Editing an antibody Fv against a bacterial MIP18 family-like domain

The target, a MIP18 family-like domain-containing protein: MEERTKEQIWELLRKVHDPELGVNIVDLGLVYDLNWKDEHITVEMTLTTTGCPMHDMIAGGVRHVLLGELGFTSVDVNVVWEPAWQPAMMSEEAKEFLGYC

The starting Fv: VH: EVQLQESGPSLVKPSQTLSLTCSVTGDSITSGFLSWIRKFPGNKLEYMGYIYSDDFTYYHPSLKSRISITRDTSKNQHYLQLSSVTTEDTATYYCANLLLDYWGEGTLVTVSA VL: DIVLTQSPATLSVTPGDSVSLSCRASQSVRNQLHWYQQKSHESPRLLIKYASTSVSGIPSRFSGSGSGTDFTLSINSVETEDFGMYFCQQDDRLPFTFGGGTKLEIK

A model of the two together, with the target as the first chain:
Amino acid sequence: MEERTKEQIWELLRKVHDPELGVNIVDLGLVYDLNWKDEHITVEMTLTTTGCPMHDMIAGGVRHVLLGELGFTSVDVNVVWEPAWQPAMMSEEAKEFLGYC
Amino acid sequence: EVQLQESGPSLVKPSQTLSLTCSVTGDSITSGFLSWIRKFPGNKLEYMGYIYSDDFTYYHPSLKSRISITRDTSKNQHYLQLSSVTTEDTATYYCANLLLDYWGEGTLVTVSA
Amino acid sequence: DIVLTQSPATLSVTPGDSVSLSCRASQSVRNQLHWYQQKSHESPRLLIKYASTSVSGIPSRFSGSGSGTDFTLSINSVETEDFGMYFCQQDDRLPFTFGGGTKLEIK
């Protein structure tokens, strides 16, 4: 089993983008927590909107980039709405890209 | 309405490469994520693989030596190539989005001498 | 690989009957099991996702239940448009797999 680091998991998660904003979910501040043990990982995250197609598509993307990677054979994505997402949660680079001051 | 449409030759000879195109039209809420699935005679379905953003791909282990899934985002097209085909590759081929909730119409490919 | 075993292979019914279709996984797929309908000359259509979650645009007579290894698709009062093939599919782990299907046909 390959050794995992939090950095490697974050890098995989940066491949997942919000399709409307064109920014990866890590830079958007959508990933609240990561918990892993053995071959299982749980991602706690939120979304910028509550639309059903967007919910499943982004959460599905998170599952697909992790499943079968770094020794994970099982992935859970737990979408939460507390705390509610705010633009302040974005990285400085994402804020500049999207035009926030 | 997202529409997916497969295209390519309907007849391929053994040992040749099967090449199919999936064209995406209409409003899309995906970032170009596509899967390929095939249905054999007798109604057996096989998930062949997918392509995700930035050319992150997955291939079914039984196909990994023969399969290539690629895309051209400027044309809204995705491509399946399956090399060294045999008559056992005769199937209806579908493209679908990553979550498999939008499917193309499917295209029958017959592998025959 | 996770094998999904569907039963019965063929189910002959009269319109108005209520039916249940079974899908059993060779190991737990948690709730990552989805149901599809495929009529002749059509593409598969998603009916139920995550074992029991309804899909927009699908008639309410379709419902799903189960978790782990045993799953059921229920059709309450079958209509003539419902005849065709039904497949279960798991995406809990790679490779993703489909069941062998149940053919629902008119008696």

The site spans helical surface (Lys15 and Met54 to Val65), neighbouring loops and a strand carrying Ser74 to Asp76. Initially the heavy chain covers Lys15, Met57, His64 and Val65, while the light chain meets Asp56, Arg63, Leu67 and Asp76. Nothing here has been made or assayed; structures and outcomes are all computed. Numbering runs sequentially along each chain, and residues without a chain label belong to the target.

1. With heavy-chain L98I and light-chain S54L/D92N, the binder is predicted to bind far less tightly. Heavy-chain Leu98 had rested on His64, and light-chain Asp92 lay near Arg63. Altered branching or the lost negative charge could matter, but no reliable pose emerges to check.

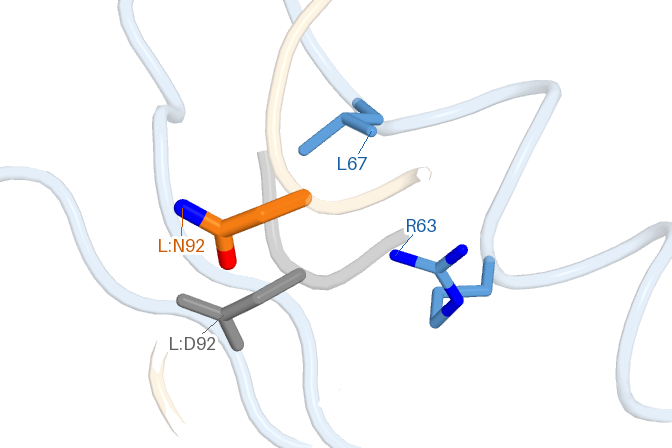
Light-chain D92N near Arg63 and Leu67, with the old side chain gray, the new one orange and target residues blue. Only one of the repeated predictions is pictured each time, with dashes for its possible hydrogen bonds; the description keeps to bonds found in a majority of the models.

2. Heavy-chain S31R/F56L has a favorable predicted effect and becomes the working design. Heavy-chain Leu56 keeps the phenylalanine's packing on Lys15 and Val65 but drops Glu69, while heavy-chain Arg31 makes no lasting contact. The contacts don't explain the gain.

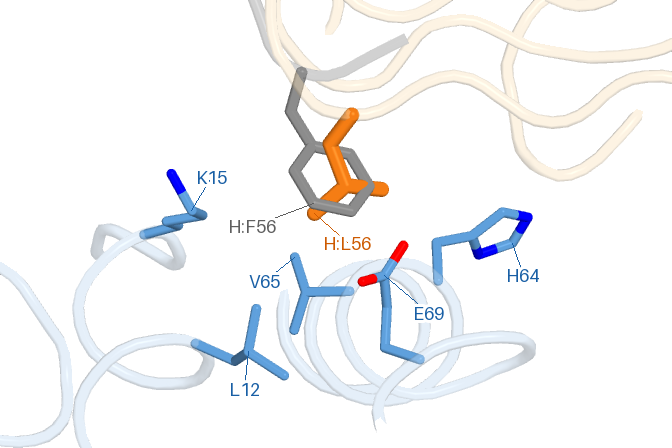
Heavy-chain F56L beside Lys15, Val65 and Glu69.

3. Per the model, light-chain D91Q/F96N probably lowers affinity sharply. Light-chain Asp91 had a backbone hydrogen bond with Arg63, and light-chain Phe96 covered Leu67. The variant cannot be placed confidently, plausibly because the amides supply neither negative charge nor a hydrophobic face.

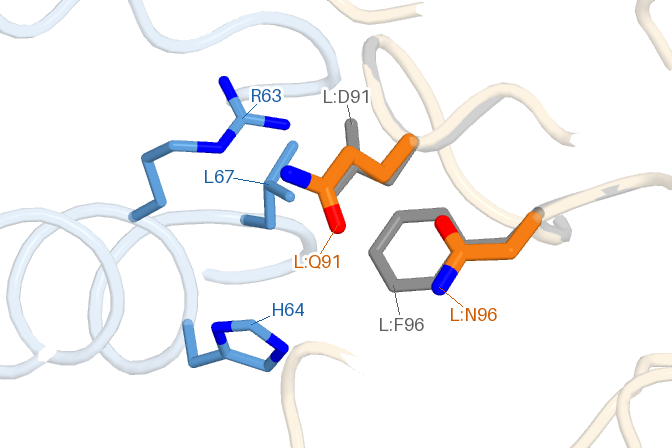
Light-chain D91Q/F96N overlaid on the earlier pose, with Arg63, His64 and Leu67.

4. Given heavy-chain L56S and light-chain D92F, the binder is expected to bind much less strongly. Serine is probably too small and polar to cover Val65 as leucine did, and phenylalanine replaces an acid near Arg63. No dependable pose results.

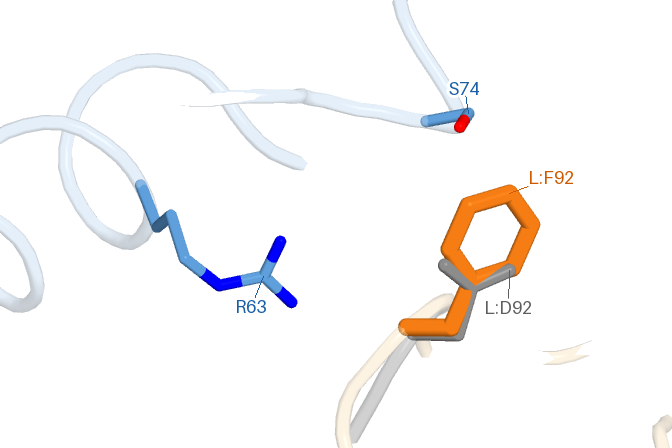
Light-chain D92F overlaid on the earlier pose, near Arg63 and Ser74.

5. With heavy-chain Y52T and light-chain R30Y, modelled binding is far weaker and the pose uncertain. The edits remove a ring lying on Lys15, Gly61 and Val65, and an arginine that paired with Asp76 and hydrogen-bonded to the Val75 backbone. Either loss could be responsible.

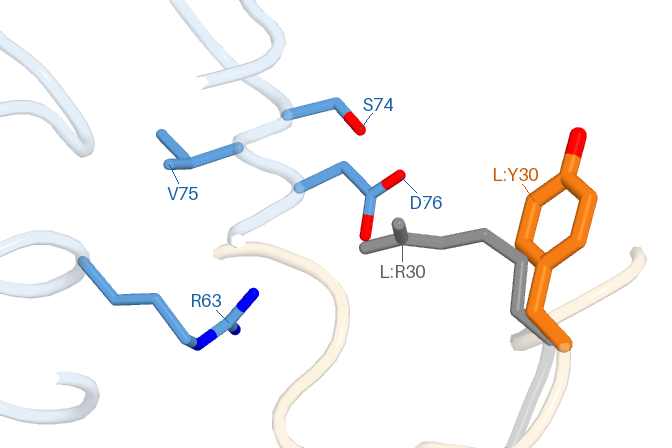
Light-chain R30Y overlaid on the earlier pose, near Arg63, Val75 and Asp76.

6. For heavy-chain Y50N/L98V, the computed effect is strongly unfavorable. Heavy-chain Val98 still touches His64, but heavy-chain Asn50 hardly reaches it, losing the tyrosine's packing and hydrogen bond to its backbone. Shortening both neighbours may leave the histidine poorly covered.

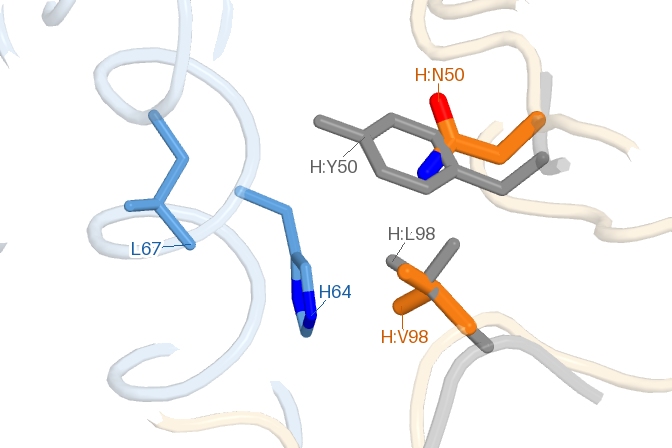
Heavy-chain Y50N/L98V near His64 and Leu67.

7. The model suggests that heavy-chain L56V with light-chain R30S/F96I greatly lowers affinity. No convincing pose forms. Serine cannot replace the salt bridge to Asp76, and the smaller hydrophobes may fall short of Val65 and Leu67.

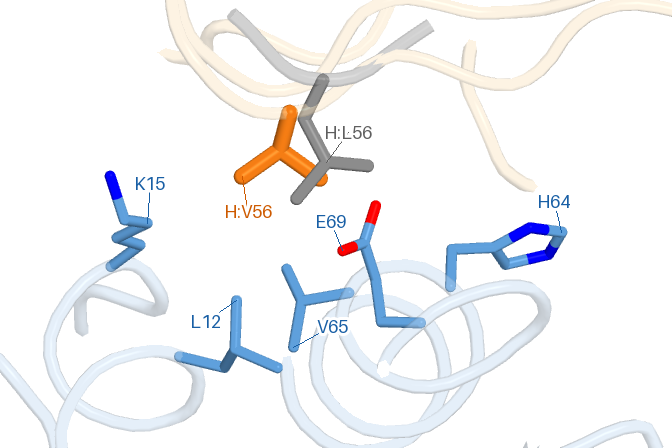
Heavy-chain L56V near Lys15, Val65 and Glu69.

8. Edited by heavy-chain L56F and light-chain S54L, the binder is expected to bind less strongly. The restored phenylalanine regains Glu69, while light-chain position 54 stays off the target. Together with variant 2, this hints that leucine suits heavy-chain position 56 better, though neither comparison isolates it.

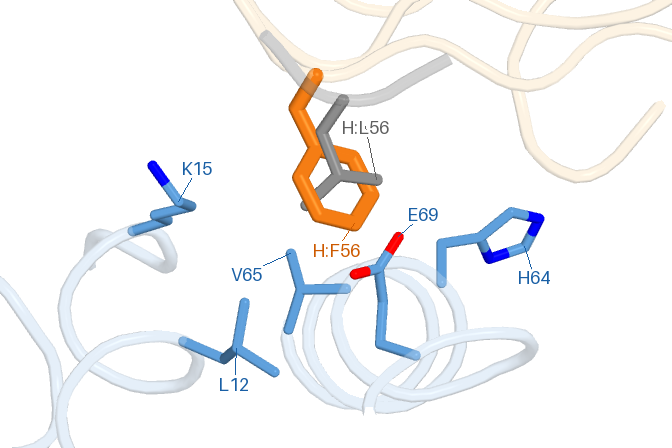
Heavy-chain L56F beside Lys15, Val65 and Glu69.

9. With heavy-chain Y52K and light-chain L94F/F96L, predicted binding is much weaker, with no trustworthy pose. The lysine would bring positive charge toward Lys15 and nonpolar Val65, while the light-chain edits reshape both side chains covering Leu67.

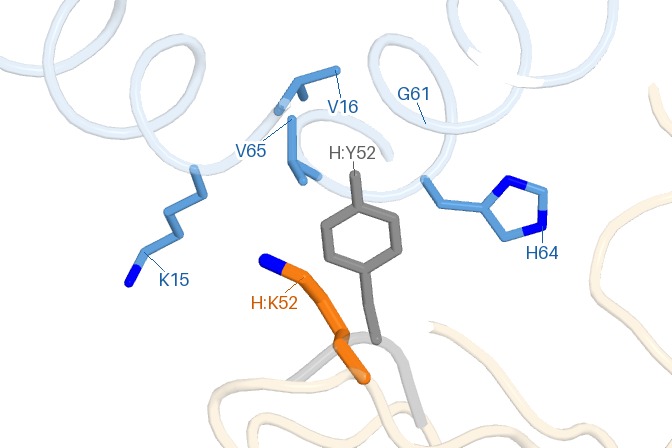
Heavy-chain Y52K overlaid on the earlier pose, near Lys15, Gly61 and Val65.

10. Heavy-chain I29A/Y52S with light-chain D91E is strongly unfavorable in the prediction. Light-chain Glu91 keeps the backbone hydrogen bond with Arg63, but the shortened heavy-chain residues let go of Pro19, Met57, Lys15, Gly61 and Val65. Heavy-chain Phe33 picks up the last two, apparently without compensating.

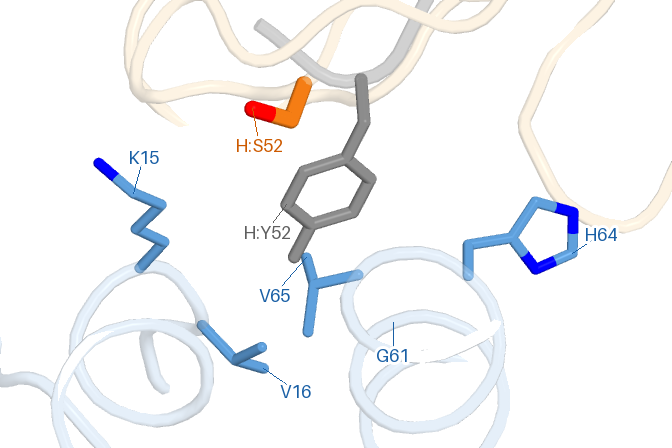
Heavy-chain Y52S near Lys15, Gly61 and Val65.

11. Per the model, heavy-chain T30L with light-chain Y50G leaves affinity about the same, so neither is kept. Leucine sits on Met57 as threonine did, and the removed tyrosine only grazed Asp56. Both positions seem tolerant here.

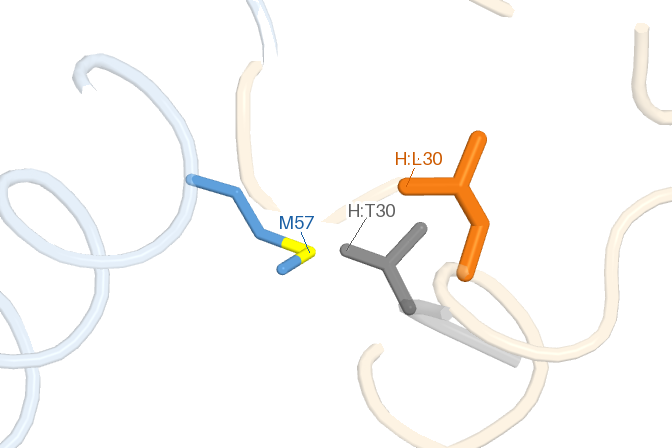
Heavy-chain T30L beside Met57.

12. Given heavy-chain Y52I/L99N and light-chain Q32Y, the binder is expected to bind more strongly, and this becomes the working design. Light-chain Tyr32 lies against Arg63, which glutamine only brushed, and hydrogen-bonds to Asp76. Heavy-chain Ile52 trades Lys15 and Gly61 for His64 while keeping Val65, and heavy-chain Asn99 swaps packing on Asp56 for a hydrogen bond to its backbone. Any of the three may contribute.

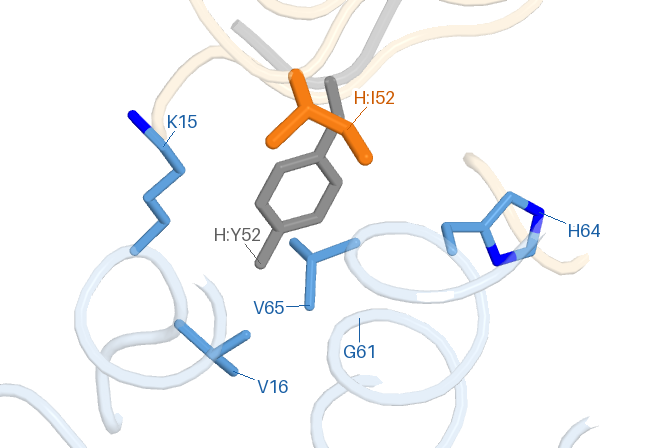
Heavy-chain Y52I near Lys15, His64 and Val65.

13. With heavy-chain I29F and light-chain R30M/Y32F, modelled binding is far weaker and the pose unresolved. The light-chain edits remove both polar partners of Asp76, an arginine's charge and a tyrosine's hydroxyl. That seems a likely cost, although the bulkier heavy-chain residue near Met57 could also interfere.

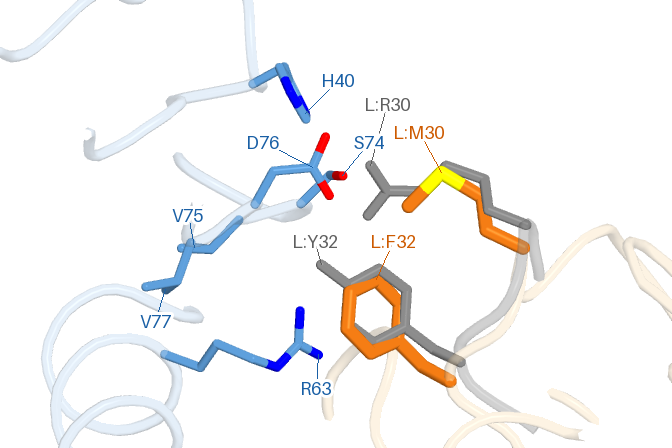
Light-chain R30M/Y32F near Arg63, Ser74 and Asp76.

14. For heavy-chain L98T/L100Y, the computed effect is roughly neutral, and the working design stands. Threonine keeps the leucine's contact with His64, which the new tyrosine only skims. Added contacts with Lys15 and Val65 may offset losses at Asp56, Met57 and His64.

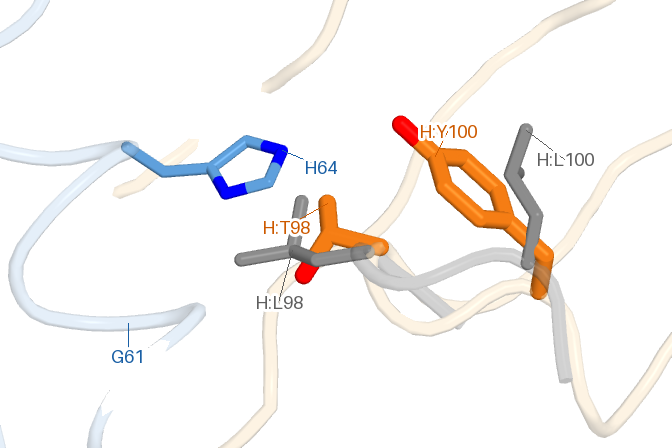
Heavy-chain L98T/L100Y near Gly61 and His64.

15. The model indicates that light-chain Y32R/D92S cuts affinity sharply. Light-chain Ser92 retains the backbone hydrogen bond with Arg63, but light-chain Arg32 loses the bond to Asp76 and presses a like charge against Arg63. With a nearby acid gone too, repulsion is a reasonable explanation.

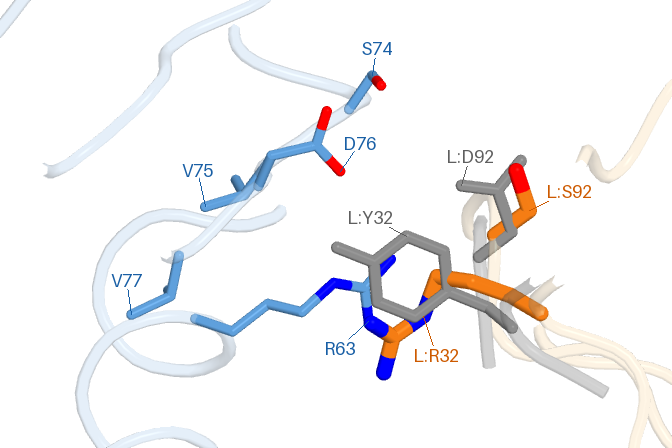
Light-chain Y32R/D92S near Arg63 and Asp76.

16. Edited by heavy-chain Y50Q/N99L/L100Y, the binder is expected to bind more strongly, making this the working design. Heavy-chain Leu99 gives up the Asp56 hydrogen bond to lie across Gly60, Gly61 and His64, where the glycines let a side chain approach the helix closely. Heavy-chain Tyr100 packs against nonpolar Pro19, Met54 and Met57, which it missed in variant 14, so its fit seems to depend on its neighbours. Heavy-chain Gln50 loses the tyrosine's hold on His64, but heavy-chain Phe33 now packs on that histidine.

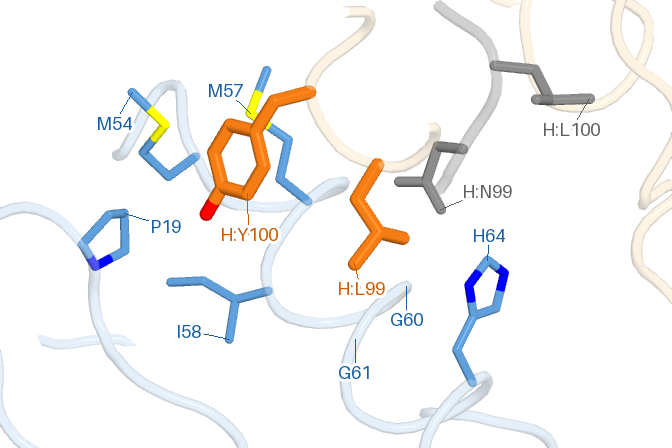
Heavy-chain N99L/L100Y near Pro19, Met54, Met57, Gly60, Gly61 and His64.

17. With heavy-chain I52Q/Y100K and light-chain D92Y, the binder is predicted to bind far less tightly. Heavy-chain Lys100 keeps only Met57 of the tyrosine's three partners, and heavy-chain Gln52 keeps Val65 but loses Lys15. Light-chain Tyr92 gains Ser74 but removes the acid near Arg63. Reduced hydrophobic packing probably contributes.

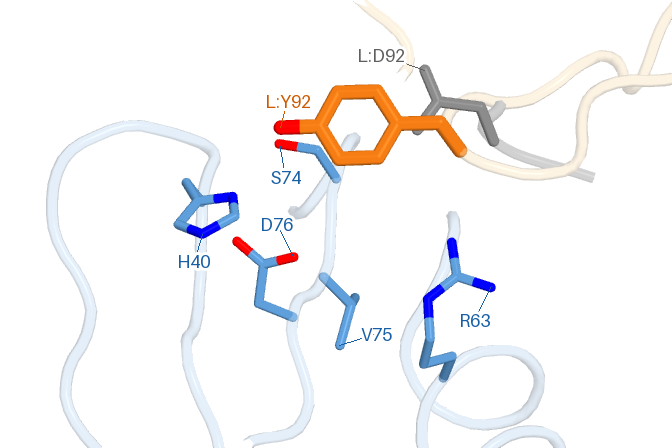
Light-chain D92Y near Arg63, Ser74 and Asp76.

18. Heavy-chain Y100N with light-chain L94I/F96I has an unfavorable predicted effect. The asparagine loses Pro19 and Met54. Light-chain Ile94 keeps Leu67 and adds Gly68, but light-chain Ile96 leaves Leu67 and scarcely meets His64. Both aromatic rings appear hard to replace with smaller groups.

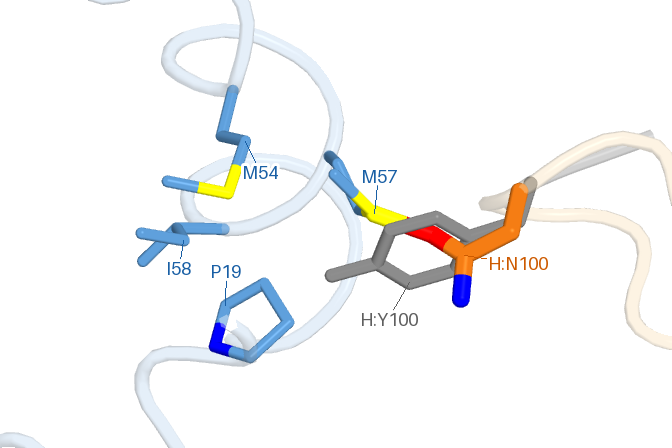
Heavy-chain Y100N near Pro19, Met54 and Met57.

The best design is variant 16, predicted to bind far better than the start, with a confidently modelled interface. It carries heavy-chain S31R/Y50Q/Y52I/F56L/L100Y and light-chain Q32Y, with heavy-chain position 99 back at leucine.

Its sequence: VH: EVQLQESGPSLVKPSQTLSLTCSVTGDSITRGFLSWIRKFPGNKLEYMGQIISDDLTYYHPSLKSRISITRDTSKNQHYLQLSSVTTEDTATYYCANLLYDYWGEGTLVTVSA VL: DIVLTQSPATLSVTPGDSVSLSCRASQSVRNYLHWYQQKSHESPRLLIKYASTSVSGIPSRFSGSGSGTDFTLSINSVETEDFGMYFCQQDDRLPFTFGGGTKLEIK

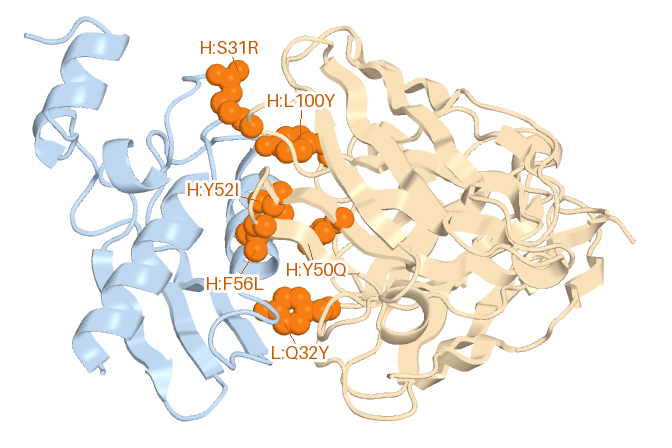
The final complex, with the target pale blue, the binder pale orange and side chains that differ from the start as orange spheres.

So what does this target want? Because edits always came in groups, individual preferences are inferences. The predictions favor hydrophobic cover along the helices: heavy-chain Ile52 and Leu56 around Lys15, heavy-chain Phe33 and Leu99 over Gly61 and His64, and heavy-chain Tyr100 reaching Pro19, Met54 and Met57. Leu67 is best served by light-chain Leu94 and aromatic Phe96.

Around the charged residues, they favor complementary partners: light-chain Arg30 and Tyr32 for Asp76, light-chain Asp91 and nearby Asp92 for Arg63, light-chain Lys49 for Asp56, and heavy-chain Asp55 for Lys15, though the last two were never varied.

They argue against small or polar residues at heavy-chain positions 52 and 56, positive charge at light-chain position 32, and replacing light-chain Arg30, Asp91, Asp92 or Phe96: every variant that includes such an edit is predicted to bind less well.